# Side-chain swaps in a minibinder against a histidine phosphatase

The target was a histidine phosphatase family protein from Actinomycetes: MSAPLTLLFVRHGQSEWNAAGLMQGQTDGIPLTGLGHAQAARAAEELAALRPGALLSSDLRRAVQTAEHCARATGLPVTTTPALREQAYGALEGRPSRELWDVVDWTDPHWAAEGGESLAELHGRVAAYLAHLCAEPPAAVIGLVTHGDTIRAARAVVAGLGPDALPVVTPPNGSVTRLEVVP

The starting design was a 72-residue minibinder: MKINENKPPERYTELYRLIAEQIRKNPEDFESEEEREKRVEEVRLMTRKQYIKYIKEHVLGSENPEILELLR

This is the structural model for those sequences.
Amino acid sequence: MSAPLTLLFVRHGQSEWNAAGLMQGQTDGIPLTGLGHAQAARAAEELAALRPGALLSSDLRRAVQTAEHCARATGLPVTTTPALREQAYGALEGRPSRELWDVVDWTDPHWAAEGGESLAELHGRVAAYLAHLCAEPPAAVIGLVTHGDTIRAARAVVAGLGPDALPVVTPPNGSVTRLEVVP
Amino acid sequence: MKINENKPPERYTELYRLIAEQIRKNPEDFESEEEREKRVEEVRLMTRKQYIKYIKEHVLGSENPEILELLR
């Protein structure tokens, strides 16, 4: 009795730290820009046209603000979870990302900043959350408002691939990514 | 040209946009629009290792200065 789940991942709209080029990770309190709100409204319309039955979101402000647009367009309440948060970058959060290119080992899935997560840890957190959704799906089509690296990890998890096989390209702010999972 | 393999996803994302634009603007390189969009999607989903191989095979000969700058 396993029906496939359709997962509709929404990357939050542009945040102020996206625009400033700062490492965000799990730093909270960062709002959407004006462009970010416009992106979120377009994403919400796209999401609503796909008729989700549930709307879940990262609990970080930029994701919640995006999810509020989605809630208005779909008529669904938002349920938040820290499981959908971005990769934690710990001590690197708030620093200009370009200054840290030589600090982060982007090629090692087990490398982690102090107080942060590795890609392997992000992959594992996402895998556990998706397994939970498959075991107790709140709907056949689920909207999931989250972050760029989290969506990269979700693609690898759904494909049955490890943390060394995340797509390298990040989905755009406000994008909607559809993945199918057979629970 | 030596490719820095330790690039953040942000840099690969910038490069991807330029590659996708180039694929879409050169329809004579593909038999159909469907084939072009399939290639764009394949490039979008590449792992780091696959992307480095793709760059070496298809991108290093570019005369586009934006692409050349992103490869450094």

The site combined helical target residues (Ser97, Trp101, Asp149, Arg152 and Arg155) with two loop stretches, Val104 to Thr107 and Ala165 to Thr170. It offered tryptophan rings and valines for packing, and exposed backbone for hydrogen bonding. Throughout, residues numbered 97 or higher are the target's, and lower numbers are the binder's.

Every structure and binding outcome here was predicted by computation, and none was measured. Each mutant was compared with the template, the best design up to that point.

## Arg11 to Leu, Tyr12 to Phe, Val43 to Leu

Against the starting design, this mutant was predicted to bind more strongly. In the binder's first helix, Leu11 lay against target Trp101 and Phe12 against Val168, as their predecessors had. Position 43, in the second helix, still only grazed Val169. Shedding a charge and a hydroxyl may have suited these nonpolar partners, although no swap could be credited individually. The mutant became the template.

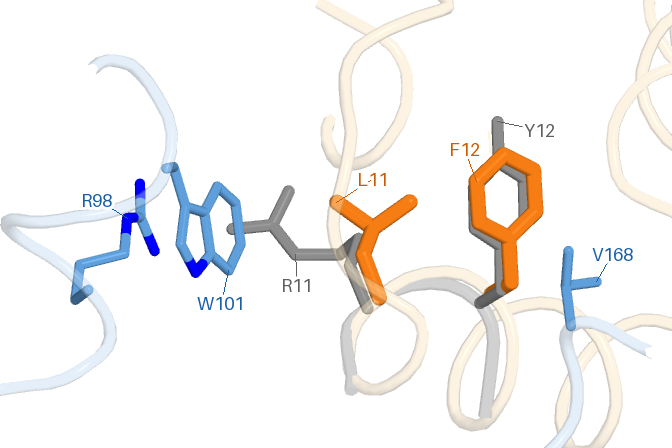
Tyr12 to Phe and Arg11 to Leu, with old side chains in gray, new ones in orange, and target Arg98, Trp101 and Val168 in blue. Throughout, dashed lines are the polar contacts of just the one model drawn; a bond that most other predictions lack is treated as absent in the text.

## Arg48 to Val

With this swap in the third helix, predicted binding deteriorated. Arginine had rested against target Trp106 and Thr107 and hydrogen-bonded to the Trp106 backbone. Valine, short and nonpolar, met Val168 instead. Binder Arg44 gained packing on Val169, while Glu10 lost its hydrogen bond to Ser97. Arginine's reach and hydrogen bonding were probably worth more than the new hydrophobic contacts.

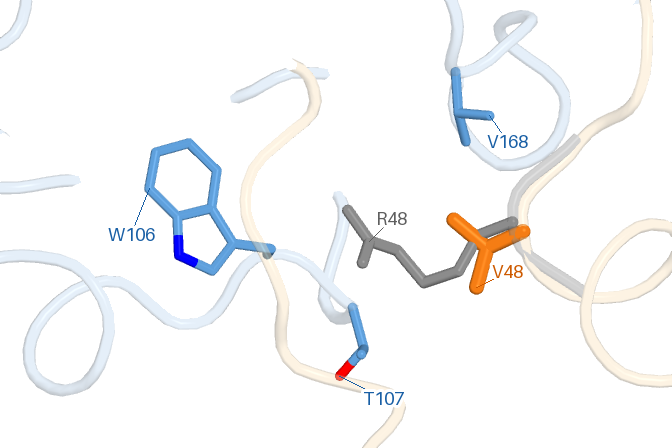
Arg48 to Val, with target Trp106, Thr107 and Val168.

## Pro8 to Leu, Leu45 to Ile, Met46 to Asn

These swaps were likely, by prediction, to be very detrimental to binding. No reliable complex emerged. In the template, binder Pro8 had nestled against target Trp101 and Trp106, Leu45 had leaned on Arg155, and Met46 had shared a backbone-to-backbone hydrogen bond with Val168. Asparagine could make that bond too, so any harm at position 46 was presumably indirect.

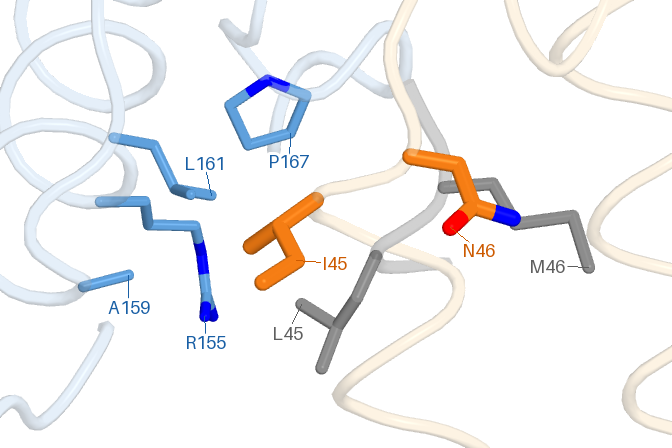
Leu45 to Ile and Met46 to Asn, with target Arg155, Ala159, Leu161 and Pro167.

## Glu5 to Leu, Lys7 to Phe, Thr47 to Val

The computed effect of these loop swaps was strongly negative, and the binder's placement became uncertain. Glu5 had only brushed target Thr107, and Lys7 the two tryptophans, while Thr47 had sat against Ala165. Such modest contacts did not explain the loss. A threonine just before a helix often caps it with its hydroxyl, so valine may have unsettled the binder's third helix.

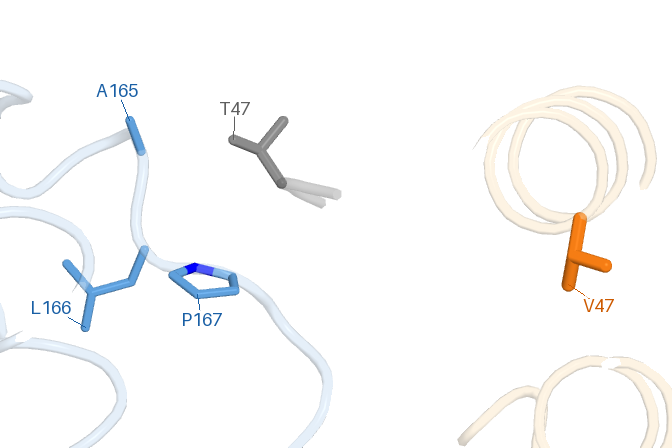
Thr47 to Val, laid onto the template's pose, with target Ala165, Leu166 and Pro167.

## Lys7 to Met, Met46 to Glu, Arg48 to Gln

The binder was changed at these three positions, and what followed was severe impairment of predicted binding. With no trustworthy arrangement, the new contacts were unknown. Glutamine was shorter than the arginine that had reached the target's Trp106 backbone, and glutamate put a charge on the loop that paired with Val168. Either could have contributed, as could replacing the peripheral Lys7.

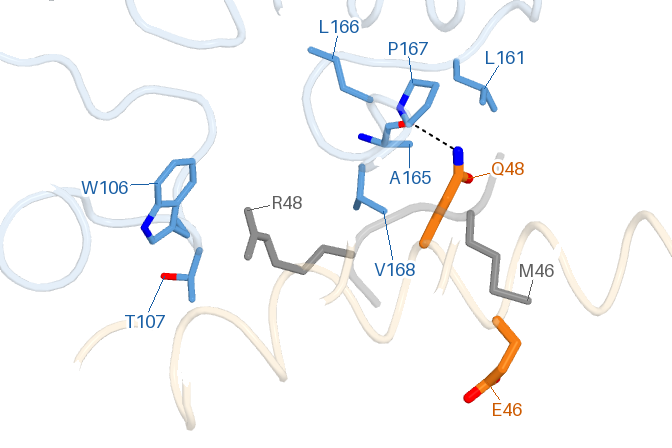
Arg48 to Gln and Met46 to Glu, with target Trp106, Thr107, Leu161 and Ala165 through Val168.

## Glu10 to Met, Phe12 to Tyr, Thr13 to Val

Beside the template, this first-helix mutant was modelled as weaker. Met10 gave up the hydrogen bond to target Ser97, while Tyr12 kept the contact with Val168. Thr13 had lain against Val169 and hydrogen-bonded to the Thr170 backbone, whereas valine, similar in shape but lacking the hydroxyl, merely rested on Thr170. Binder Tyr51 picked up Val169 and Arg48 left Thr107. The lost hydrogen bonds were a plausible cause, though neither was tested separately here.

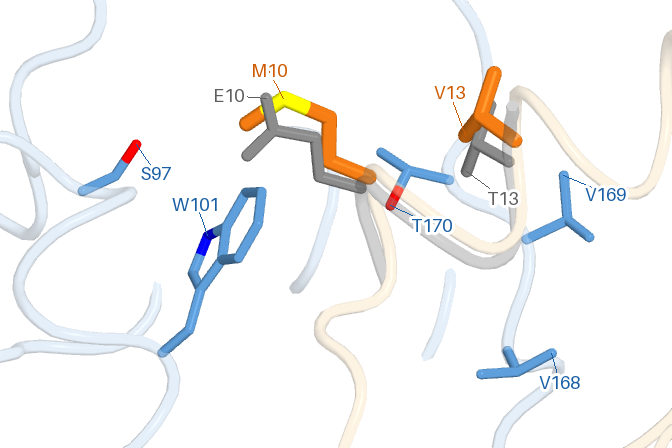
Thr13 to Val and Glu10 to Met, with target Ser97, Trp101, Val168, Val169 and Thr170.

## Lys7 to Leu, Pro9 to Ser, Glu10 to Arg

Predicted binding fell sharply with these swaps. Pro9, at the start of the first helix, had fitted against target Trp106 and Arg152, but serine made only glancing contacts. Arg10 lost the hydrogen bond to Ser97, Leu7 remained marginal, and binder Leu11 came away from Trp101. The end of the helix appeared to have loosened, perhaps for want of proline's rigid, nonpolar ring.

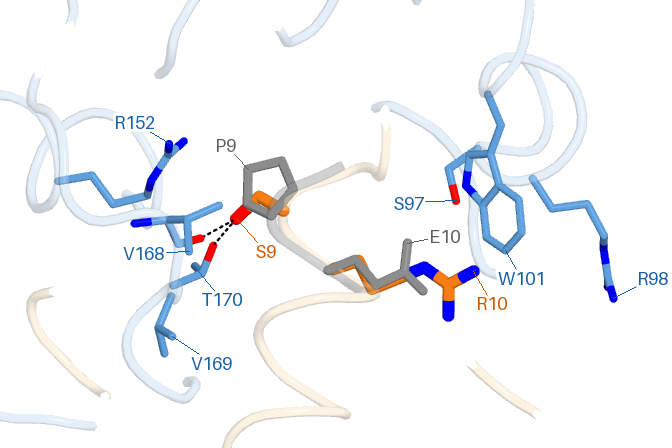
Pro9 to Ser and Glu10 to Arg, with target Ser97, Arg98, Trp101, Arg152 and Val168 through Thr170.

## Pro8 to Tyr, Leu11 to His, Arg44 to Phe

This combination was expected to harm binding greatly. Tyr8 kept target Trp106 but traded Trp101 for Arg98, and His11 held no stable contact. Phe44 settled on Val169 and Pro171, more contact than arginine had made, and binder Asn4 and Asn6 gained contacts with Trp101. However, Pro9 left Arg152, and the hydrogen bonds from Glu10 to Ser97 and Arg48 to Trp106 disappeared. The new packing seemed to come at the expense of the original fit.

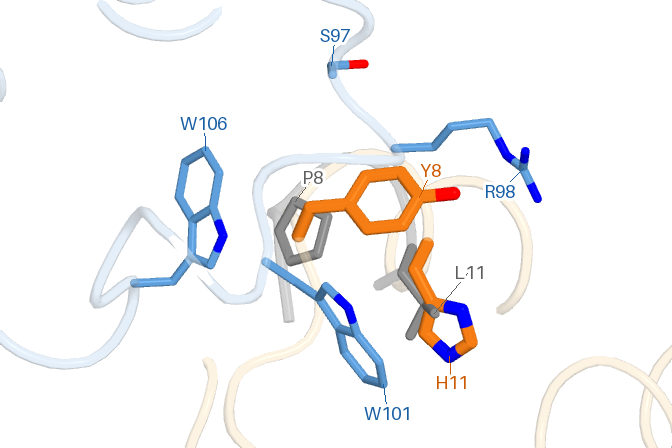
Pro8 to Tyr and Leu11 to His, with target Ser97, Arg98, Trp101 and Trp106.

## Tyr51 to Leu

The effect of this third-helix swap on predicted binding was positive. Leucine lay against target Val168, as tyrosine had. Binder Arg44 gained packing on Val169, and Arg48 released Thr107. A smaller, wholly aliphatic side chain may have matched the valine better and let its neighbours settle, though the contacts alone did not establish this. The mutant became the template, now carrying Leu11, Phe12, Leu43 and Leu51.

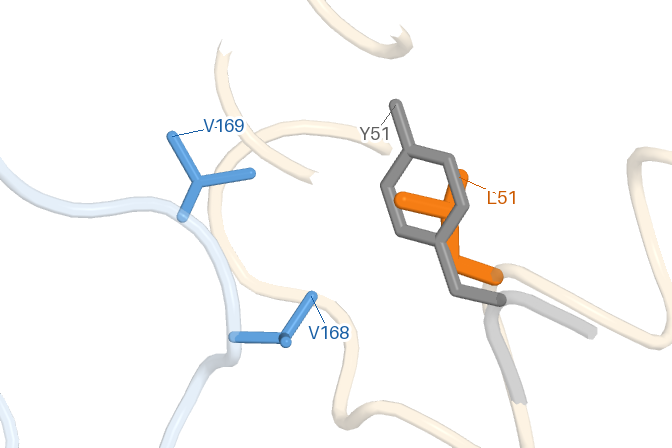
Tyr51 to Leu, with target Val168 and Val169.

## Thr13 to Phe

Enlarging this first-helix residue impaired computed binding. Phenylalanine kept the contact with target Val169 but lost the hydrogen bond to the Thr170 backbone, and binder Arg44 slipped off Val169. Valine at this position had also forfeited that bond, which suggested that threonine's hydroxyl was the useful feature.

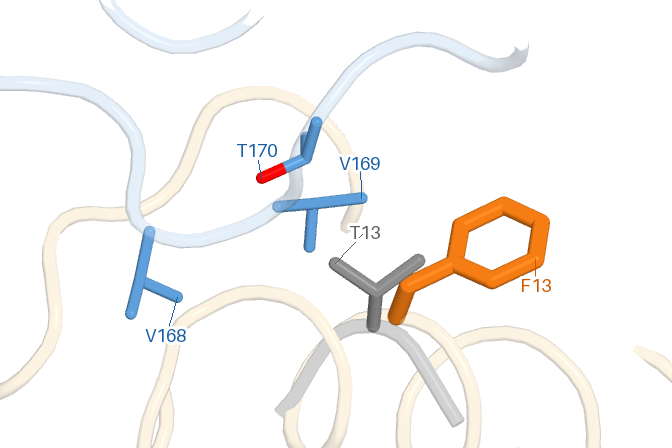
Thr13 to Phe, with target Val168, Val169 and Thr170.

## Leu43 to Gln

Relative to the template, this mutant was predicted to be far weaker. It could not be placed on the target with confidence. Leu43 had scarcely reached Val169, so direct contact did not explain the loss. Since both valine and leucine had supported a complex, this second-helix position may have needed a nonpolar side chain to hold the binder's own fold.

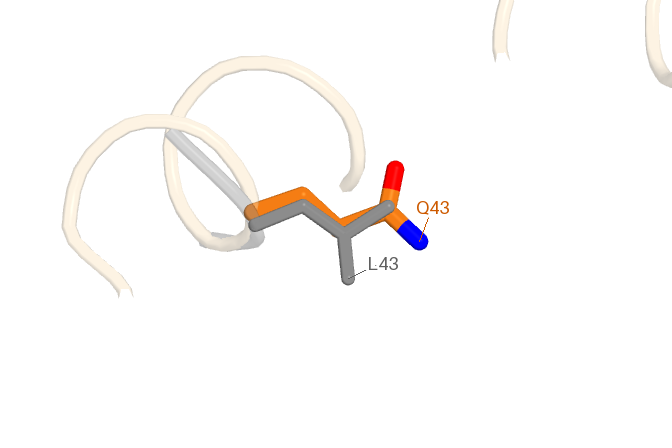
Leu43 to Gln, with no target residue near enough to be drawn.

## Glu10 to Asn, Arg44 to Val, Met46 to Leu

Modelled binding deteriorated steeply under these swaps. No dependable pose remained. In this template, binder Glu10 had packed against and hydrogen-bonded to target Trp101, Arg44 had lain on Val169, and Met46 had paired with the Val168 backbone. Valine removed a positive charge near Arg155, but any relief from repulsion did not rescue the combination, and the damage could not be assigned to one swap.

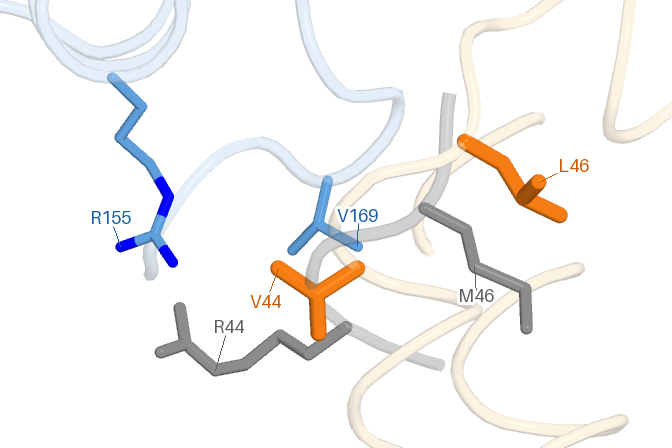
Arg44 to Val and Met46 to Leu, with target Arg155 and Val169.

## Pro8 to Leu

On its own, this loop swap was predicted to be highly detrimental. Leucine still met both target tryptophans and added Ser97, and binder Asn6 gained a hydrogen bond to the Trp101 backbone. Yet Glu10 stopped packing on Trp101, and Arg48 lost its hydrogen bond to Trp106, as it had in the Tyr8 mutant. Proline's compact ring and restricted backbone probably positioned the neighbouring contacts in a way that larger, more flexible residues did not.

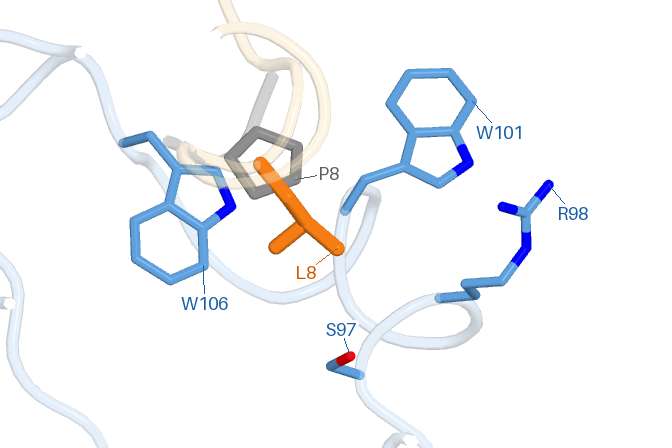
Pro8 to Leu, with target Ser97, Arg98, Trp101 and Trp106.

## Glu10 to Gln

The effect of this swap on computed binding was roughly neutral. Glutamate had packed against and hydrogen-bonded to target Trp101, while glutamine only skimmed Trp101 and Ser97. Neither the charge nor those contacts therefore appeared essential, which hinted that earlier losses involving position 10 owed much to the accompanying swaps. The template kept Glu10.

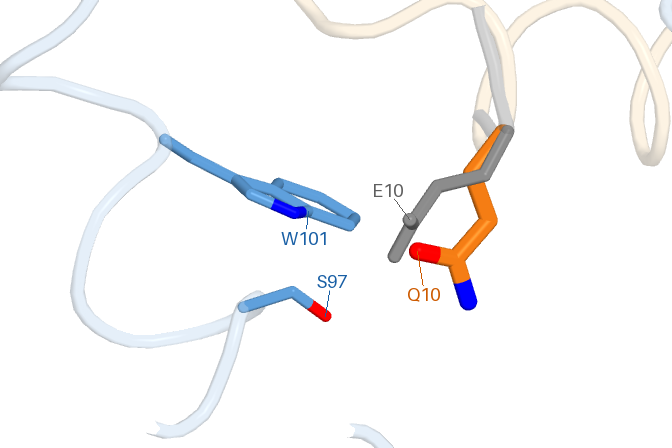
Glu10 to Gln, with target Ser97 and Trp101.

## Lys7 to Met, Phe12 to Tyr, Thr47 to Ile

These changes brought a large impairment in predicted binding. The modelled complex was too uncertain to interpret. In the template, binder Lys7 had grazed target Trp106, Phe12 had met Val168, and Thr47 had met Ala165. Tyrosine had been compatible with a complex before, directing suspicion toward positions 7 and 47, although neither was ever changed alone.

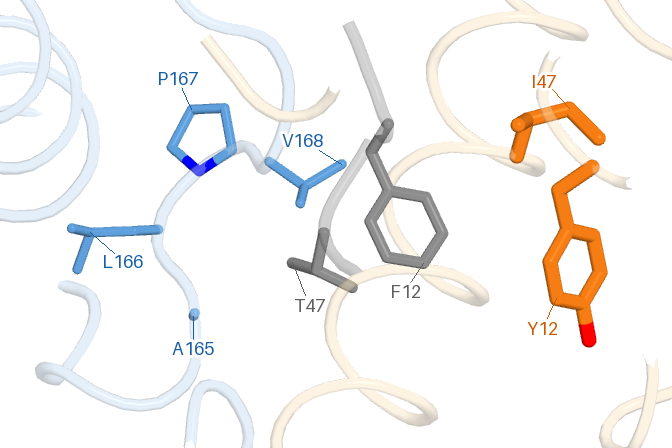
Thr47 to Ile and Phe12 to Tyr, laid onto the template's pose, with target Ala165 through Val168.

## The final design

The best design overall combined Arg11 to Leu, Tyr12 to Phe, Val43 to Leu and Tyr51 to Leu. It was predicted to bind better than the starting design, through a confidently modelled interface.

Its sequence was: MKINENKPPELFTELYRLIAEQIRKNPEDFESEEEREKRVEELRLMTRKQLIKYIKEHVLGSENPEILELLR

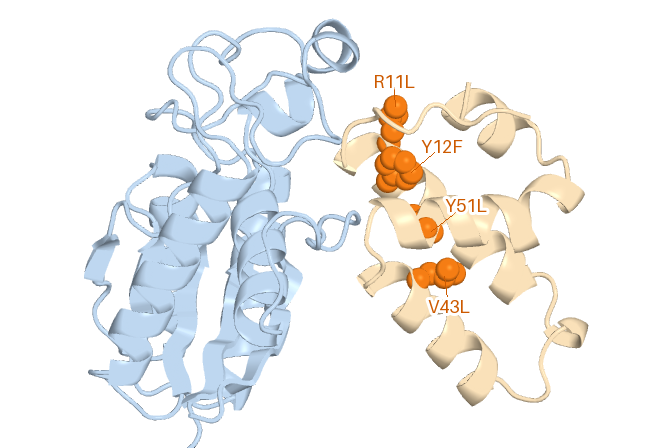
The final complex, with the target in pale blue, the binder in pale orange, and side chains that differ from the start as orange spheres.

## What the target asked of a binder

Around the target's Trp101 and Trp106, the predictions favored compact, rigid prolines at binder positions 8 and 9, most clearly at 8, with nonpolar Leu11 alongside. At Val168 they favored Phe12 and Leu51, while Tyr16 and Arg44 covered Val169. Only Leu51 was shown to help on its own.

The preferred designs also hydrogen-bonded to the target's backbone. Small, hydroxyl-bearing Thr13 engaged Thr170, long Arg48 reached Trp106, Asn6 bonded to Val104 and Trp106, and the main chain of Met46 paired with Val168. Position 10 tolerated glutamine as well as glutamate.

The predictions argued against larger residues at position 8, nonpolar replacements for Thr13, shorter ones for Arg48, and a polar residue at 43. Changes to Lys7, Met46 and Thr47 always accompanied large losses, but only in combinations, so the case for keeping them was less certain. Added hydrophobic contact was favored only where the hydrogen bonds to the target's backbone were preserved.